# A helical minibinder against a Bacillales acetyltransferase

The starting design is a 66-residue minibinder that lays its first and third helices against a putative ribosomal-protein-alanine acetyltransferase from Bacillales.

Target: MGMVQMSEQQVYVRFPEEADARDLSELYKRNREFFERFSPSNKDEYYTEEHQLQAIKKSKIDMTEDRKYEFVICSKEDDRIIGSAGLTFVARGPLQSCMIGYSLDQAYNGKGYMTEAVMQVVRYAFEELKFHRIVGEVSPRNPGSIRVLEKAGFHKEGISRSNLKINGVWEDHQVLAIINPSGDV

Starting design: MNHEQMMDRINELLKEGAPRARFEALYQEAKERAKKVDGPEQMNTKKATYMLGRNVKALAAEEAAQ

Folding the sequences together gives this model.
């Protein structure tokens, strides 16, 4: 073998543990302004360690109830939590669908880490949870997030016009989806 | 009803095999709710509404294939 592997995983995803509450609180605090550019503002309580602990406890219950699946994104270099991701809005029956959302520490942008994390979450959704389809909704003003989803294999499916009011302004959202290849052929 | 309760209700209707009209009624309720909430709950209500719309469309397609 004479070729250097051109891509290697530099991040991994795992389920959150109660011990992560402080790191998640700090992650969200230091990125609050950045995340609010494309998402509605959370209440101040959201950023506390106590709130994050309760959210982790709830996430375990939600997972057992097939309501949603939360992940933390960790750097393989030092196991630091650098982001979070989730599979949400689970609809079974004829849809077998969910949505994906994610956030990455702005200090780690531009390195392909979110694409790697999204691909791992998608793999889990298709192989372990047996979803057929995953949907992402992204502000058109956030081309980096659109590019992440497209690199992970999502395709554009249209625009949700005037979808959400963010910072006083109604914004469209790009709808993207990915289809489980094992169930369609 | 908040977005989590809305999703629970969608999945209850799916489990009971409810007719499309029940999902259409919930879909209209969700659209009206999204006009009355703000912040993260508005975003989440819009996402639940999207899933409801997809479910109504899937049921209509099943009926047309009969």
């Amino acid at each position: 073998m004479g070729m250097v592997q051109m891509s290697e995983q530099q991040v991994y995803v795992r389920f959150p543990e109660e011990a992560d509450a402080r790191d998640l609180s700090e992650l969200y605090k230091r990125n609050r302004e950045f995340f609010e550019r494309f998402s509605p503002s959370n209440k101040d309580e959201y950023y506390t360690e106590e709130h994050q602990l309760q959210a982790i406890k709830k996430s375990k219950i939600d997972m057992t109830e097939d309501r949603k699946y939360e992940f933390v994104i960790c750097s393989k270099e030092d196991d630091r939590i650098i982001g979070s991701a989730g599979l949400t809005f689970v609809a079974r029956g004829p849809l077998q669908s969910c949505m994906i959302g994610y956030s990455l520490d702005q200090a780690y942008n531009g390195k392909g880490y979110m694409t790697e994390a999204v691909m791992q979450v998608v793999r889990y959704a298709f192989e372990e949870l047996k979803f057929h389809r995953i949907v992402g909704e992204v502000s058109p003003r956030n081309p980096g997030s659109i590019r992440v989803l497209e690199k992970a294999g999502f395709h554009k499916e249209g625009i949700s016009r005037s979808n959400l009011k963010i910072n006083g302004v109604w914004e469209d959202h790009q709808v993207l989806a990915i289809i489980n290849p094992s169930g369609d052929v | 009803m908040n977005h989590e309760q809305m999703m629970d209700r969608i999945n209850e209707l799916l489990k009971e095999g409810a007719p499309r009209a029940r999902f259409e009624a919930l879909y209209q309720e969700a659209k009206e709710r999204a006009k009355k909430v703000d912040g993260p709950e508005q975003m989440n209500t819009k996402k639940a509404t999207y899933m409801l719309g997809r479910n109504v469309k899937a049921l209509a397609a099943e009926e047309a294939a009969q």

Both helices touch the target's Phe89 and the loop that follows it. Helix 1 adds salt bridges, while helix 3 crosses the strands carrying the target's Met99 and Arg133. All structures here come from models, and the effects on binding are predicted from them, not measured. Each round mutates the parent sequence, the best binder so far, and is compared with it.

## Along helix 3

What do Gln42Ile and Ala48Ser do, given that Gln42 touches the target's Trp170 and hydrogen-bonds to its Lys165 backbone, while Ala48 rests on its Phe89? The design ranks far worse, and no reliable pose emerges. Losing a hydrogen bond or placing a hydroxyl against an aromatic ring could each be responsible.

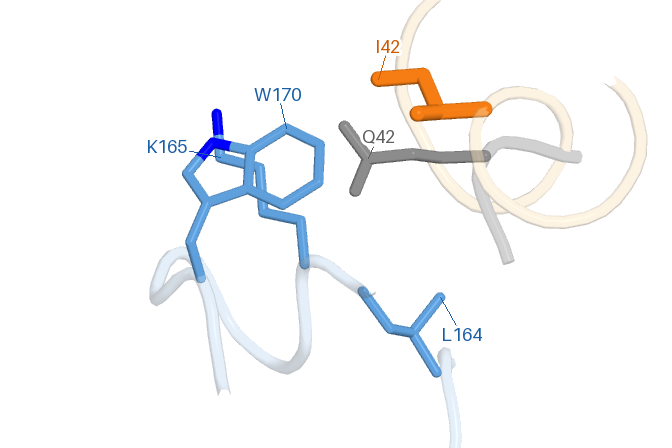
Gln42Ile near the target's Leu164, Lys165 and Trp170, with the old side chain gray, the new one orange and target residues blue. These views use one predicted model apiece and draw its polar contacts as dashes; the text follows the consensus of the predictions, so the two can differ.

How about Ala48Gly beside the target's Phe89, with Asn55Ile where asparagine meets its Leu95? Computed binding goes down. Ile55 keeps the leucine contact, but Gly48 hardly reaches the ring. Glycine may cost both packing and helix stability.

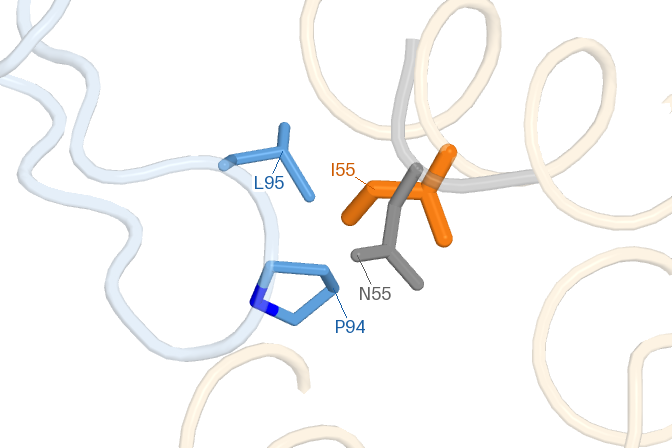
Asn55Ile beside the target's Pro94 and Leu95.

Met51 lies on the target's Ser97 and Met99, and Arg54 on its Leu95 and Arg133. What follows from Met51Leu and Arg54Lys? The pair underperforms in silico. Leu51 shifts to the target's Ala91, Lys54 keeps the like-charge proximity without the packing, and the binder's Tyr50 loses its hydrogen bond. Similar chemistry seems insufficient when shape changes.

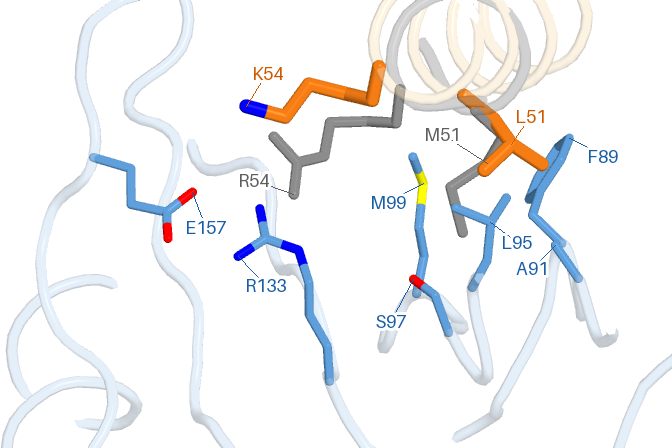
Met51Leu and Arg54Lys among the target's Ala91, Leu95, Ser97, Met99 and Arg133.

What if Gln42Trp replaces the glutamine at the target's Lys165 and Trp170, and Lys47Arg the lysine on its Phe89 and Met99? The result ranks far lower, with no dependable placement on the target. Both side chains grow, so crowding is plausible.

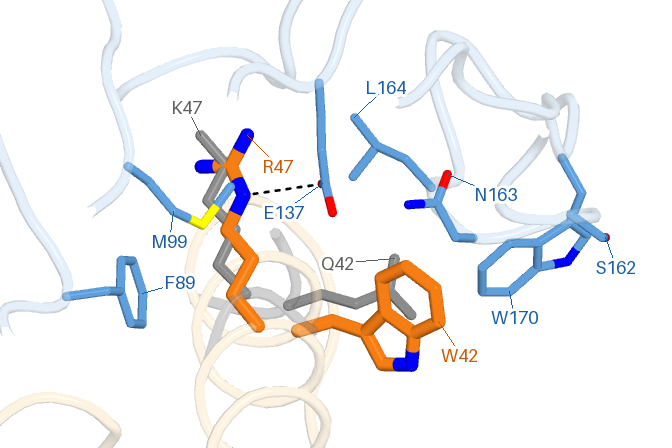
Gln42Trp and Lys47Arg near the target's Phe89, Met99 and Trp170.

## The outer loops and the Phe89 patch

Leu14 leans on the target's Gly93 and Pro94, and Gly39, in a binder loop, grazes its Pro40. How do Leu14Ala and Gly39Lys fare? They rank worse. Ala14 only brushes the target's Gly93, Lys39 makes glancing contacts, and the binder's Pro40 loses some packing. Replacing a flexible glycine may disturb the start of helix 3.

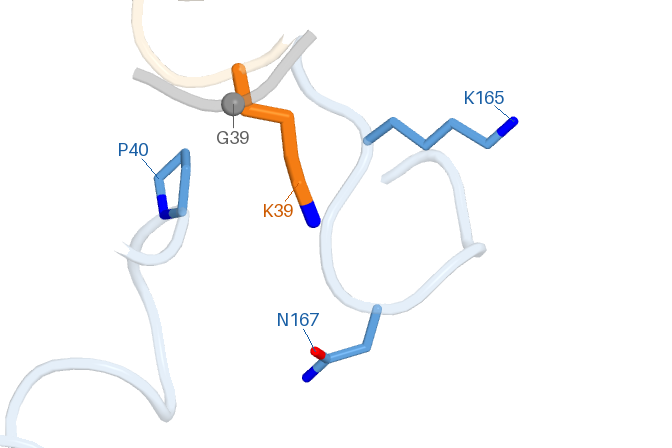
Gly39Lys near the target's Pro40, Lys165 and Asn167.

The binder's Pro40 sits against target residues Pro40, Ser41 and Asn42, and its Lys47 against Phe89 and Met99. What comes of Pro40Thr with Lys47Tyr? Computed binding falls. Thr40 hydrogen-bonds to the target's Asn42 and Tyr47 reaches its Glu137, but the binder's Lys46 and Tyr50 lose contacts. The ring may displace its neighbors.

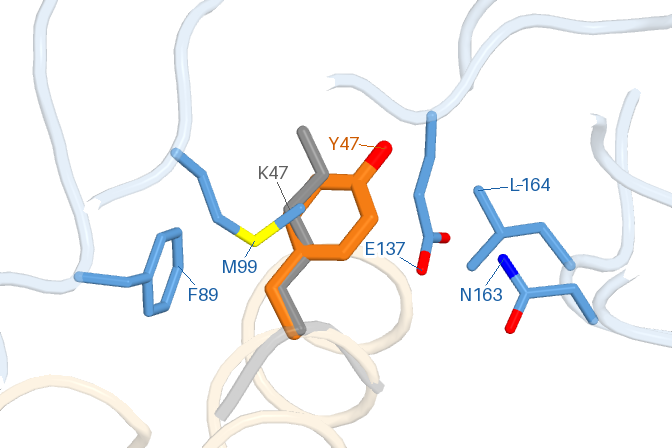
Lys47Tyr near the target's Phe89, Met99 and Glu137.

What about Lys35Glu, at a helix 2 site with no lasting target contact, plus Asn55Thr next to the target's Leu95? This design outperforms in silico and becomes the parent sequence. Glu35 stays off the interface and Thr55 just skims the leucine, so contacts do not explain the gain.

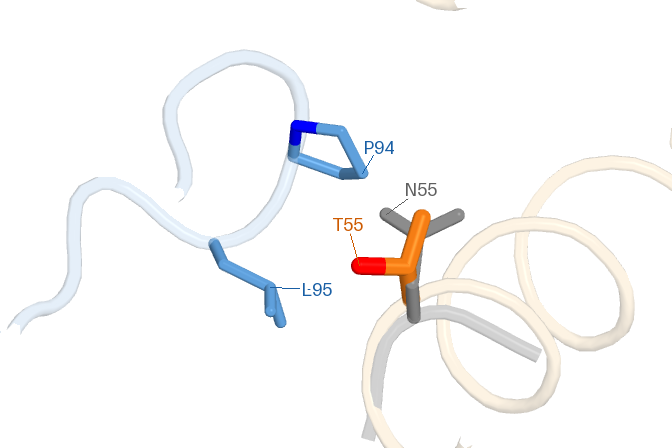
Asn55Thr beside the target's Pro94 and Leu95.

Where do Lys47Ile and Ala58Ile lead, with Lys47 on the target's Phe89 and Met99 and Ala58 on its Pro94? Computed binding drops sharply. Ile47 keeps both partners, and Ile58 adds the target's Leu95, which the binder's Arg54 loses. Branched side chains may fit poorly here despite their hydrophobicity.

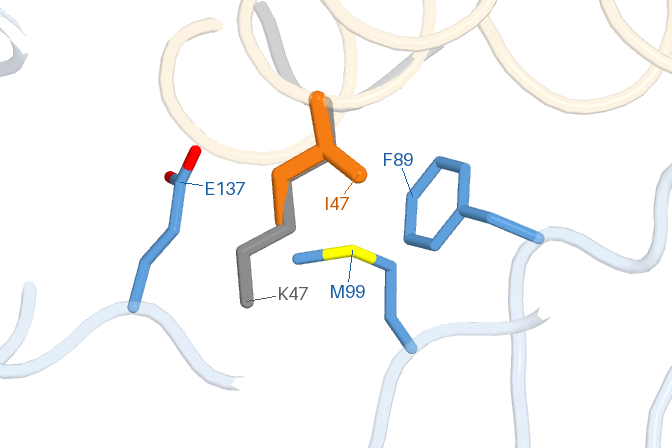
Lys47Ile near the target's Phe89, Met99 and Glu137.

Leu14 now touches the target's Gly93, and the binder's Pro40 still meets target residues 40 to 42. How does Leu14Ala do alongside Pro40Lys? The design ranks higher, and both mutations join the parent sequence. Each site makes less contact, but the binder's Met7 gains the target's Ala91, Thr55 gains its Pro94, and Lys46 bonds to its Ser162 backbone. The binder may be settling differently. Leu14Ala also appeared in a lower-ranked pair, so context seems to matter.

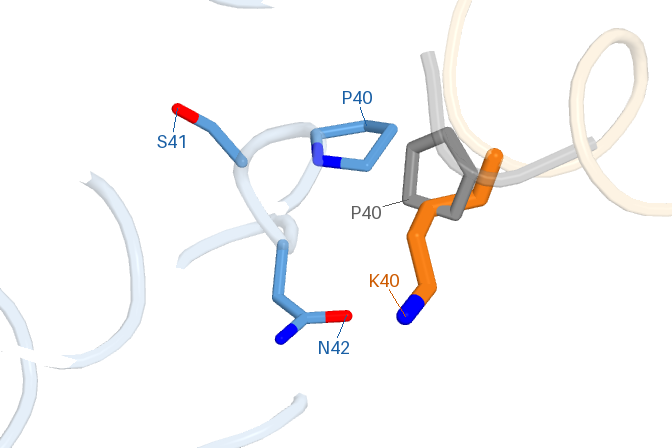
Pro40Lys beside the target's Pro40, Ser41 and Asn42.

## The strands and their surroundings

Asn11 hydrogen-bonds to the target backbone at Val90 and Arg92, while Tyr50 covers the target's Met99 and Val135 and bonds to its Arg133. What is the effect of Asn11Lys and Tyr50Phe? They rank far worse. Lys11 turns to the target's Glu65 backbone, and Phe50 still packs but lacks the hydroxyl. Either lost anchor could matter.

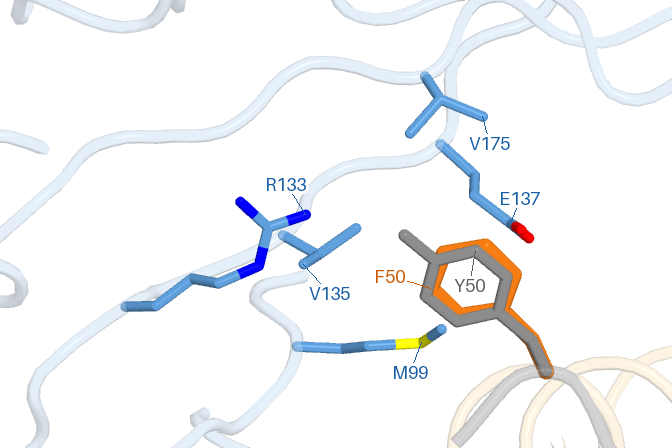
Tyr50Phe near the target's Met99, Arg133 and Val135.

What happens with Lys40Arg, at the target's Pro40, and Met51Glu, where methionine nestles among its Phe89, Ala91, Ser97, Cys98 and Met99? The pair underperforms badly in silico. Arg40 adds hydrogen bonds, but Glu51 only skirts the pocket. A carboxylate probably pays heavily to shed water in this largely nonpolar site.

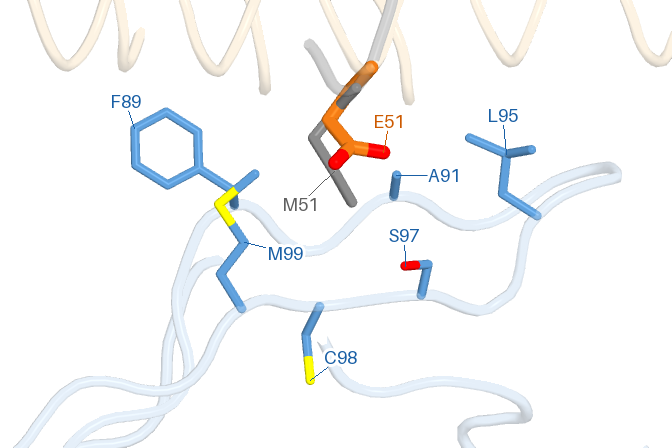
Met51Glu near the target's Phe89, Ala91, Ser97 and Met99.

And if Lys40Arg, again at the target's Pro40, comes with Lys47Ala at its Phe89 and Met99? Computed binding is about unchanged, and the parent sequence stays. Arg40 bonds to the target's Pro40 backbone and Asn42, while Ala47 retains both partners. Unless the effects cancel, position 47 needs no charge, and Met51Glu likely caused the previous drop.

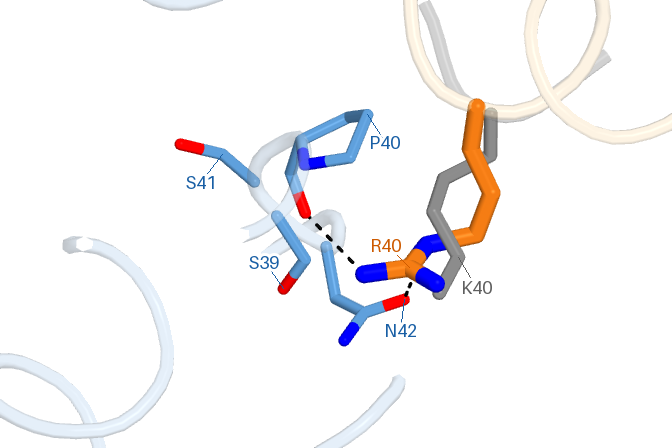
Lys40Arg beside the target's Pro40, Ser41 and Asn42.

Ala48 touches the target's Phe89, and Tyr50 its Met99, Val135 and Arg133. How do Ala48Ile and Tyr50Phe compare? They rank much lower. Ile48 stays on the ring, but Phe50 has no stable contact. The added bulk might lift the helix, and the missing hydroxyl is a shared suspect in both Tyr50Phe designs.

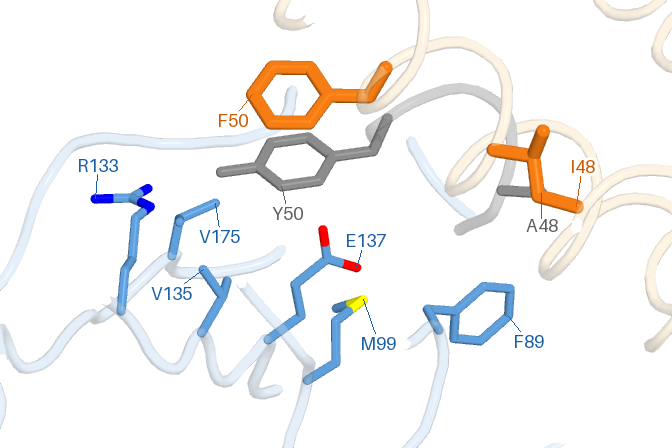
Tyr50Phe and Ala48Ile near the target's Phe89, Met99, Arg133 and Val135.

## From the Pro94 loop across the center

Thr55 rests on the target's Pro94, which Glu62 only grazes. What do Thr55Ala and Glu62Gln bring? The design ranks about level and is not kept. Ala55 meets the target's Leu95 instead, and Gln62 remains peripheral. Neither the hydroxyl nor the charge appears essential.

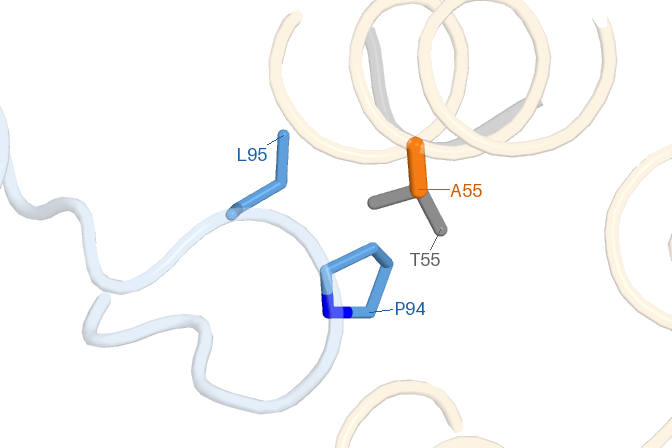
Thr55Ala beside the target's Pro94 and Leu95.

Met7 and Met51 both contact the target's Phe89 and Ala91, with Met51 extending to its Met99. What results from Met7Trp and Met51Lys? Computed binding falls steeply, and the pose is uncertain. A bulky ring or a buried charge could each disrupt this shared patch.

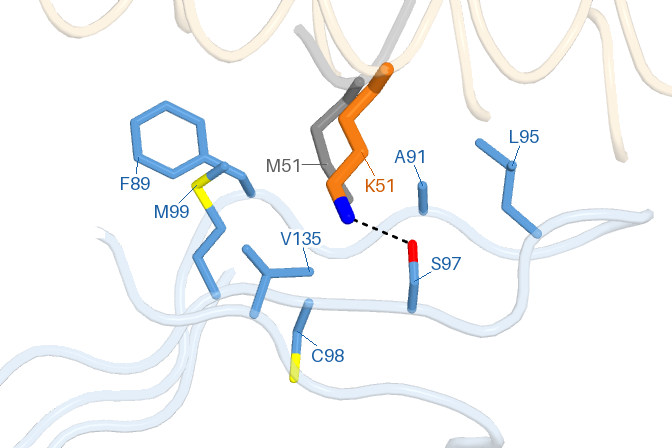
Met51Lys near the target's Phe89, Ala91, Ser97 and Met99.

How does Ala14Met, at a site just reaching the target's Gly93, combine with Met51Gly in the pocket by its Phe89 and Met99? The design ranks far worse. Met14 contacts the target's Gly93 and Pro94, but Gly51 vacates the pocket and the binder's Asn11 loses its backbone bonds. Extra packing at the rim apparently cannot offset those losses.

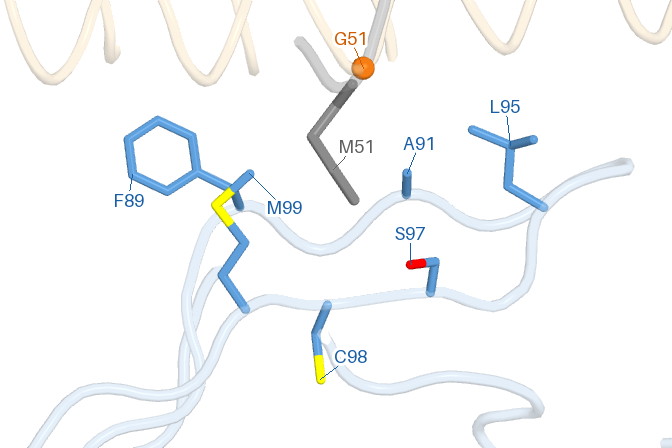
Met51Gly near the target's Phe89, Leu95, Ser97 and Met99.

Thr55 and Leu59 both lie against the target's Pro94. What do Thr55Trp and Leu59Phe change? Together they strongly underperform in silico. Trp55 spreads over the target's Gly93, Pro94 and Leu95, while Phe59 loses steady contact. Large rings may keep the helix from seating against this loop.

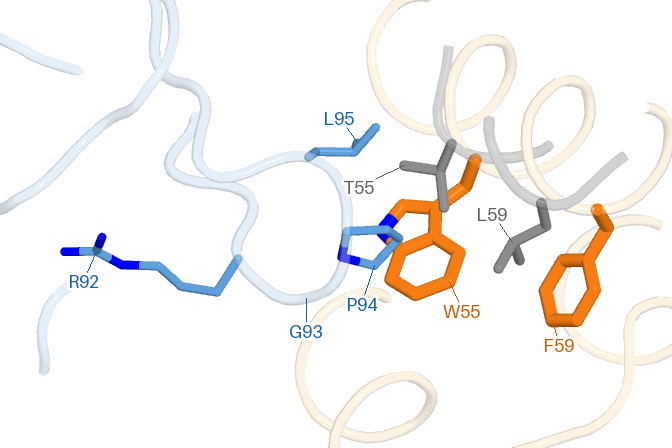
Thr55Trp and Leu59Phe near the target's Gly93, Pro94 and Leu95.

Lys46 bonds to the target's Ser162 backbone and touches its Asn163, while Lys47 lies on its Phe89 and Met99. What about Lys46Glu with Lys47Tyr? Computed binding goes far down. Glu46 disengages, and although Tyr47 keeps its partners, the binder's Ala48 and Tyr50 lose packing. Glutamate cannot donate lysine's hydrogen bond, and tyrosine may again crowd its neighbors.

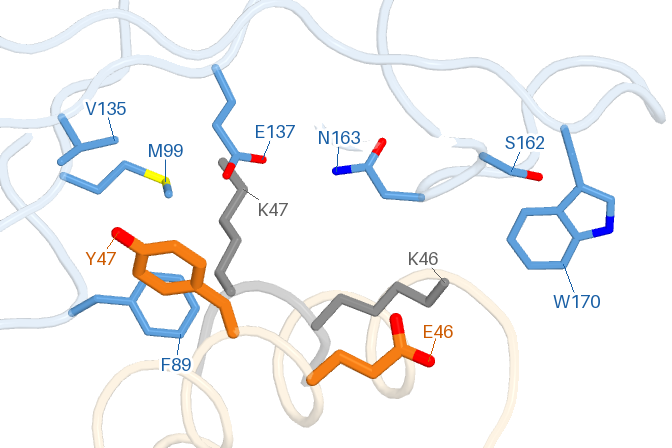
Lys47Tyr and Lys46Glu near the target's Phe89, Met99, Ser162 and Asn163.

## What the target wants

The best design carries Leu14Ala, Lys35Glu, Pro40Lys and Asn55Thr. It ranks far better than the start, and its modelled interface is confident.

Final design: MNHEQMMDRINELAKEGAPRARFEALYQEAKERAEKVDGKEQMNTKKATYMLGRTVKALAAEEAAQ

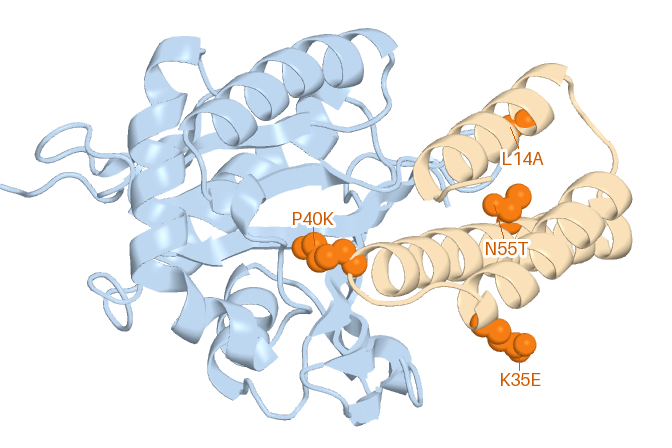
The final complex, with the target pale blue, the binder pale orange and side chains that differ from the start as orange spheres.

Because mutations came in pairs, individual preferences remain inferences. The predictions favor a snug center around the target's Phe89 and Met99, with flexible methionines at binder positions 7 and 51, alanine at 48, and lysine or alanine at 47.

Around that center, they favor keeping the binder's hydrogen-bonding Asn11, Lys46 and Tyr50, along with Gln42 against the target's Trp170. The binder's Glu4 and Asp8 form salt bridges with the target's Lys58, Lys68 and Arg67, though neither was varied. Position 40 accepts lysine or arginine, and small residues appear to suit 55 and 58 beside the target's Pro94.

The predictions argue against charge or glycine at binder position 51, removing the Tyr50 hydroxyl, and bulky rings or extra branching where helix 3 already lies close to the target.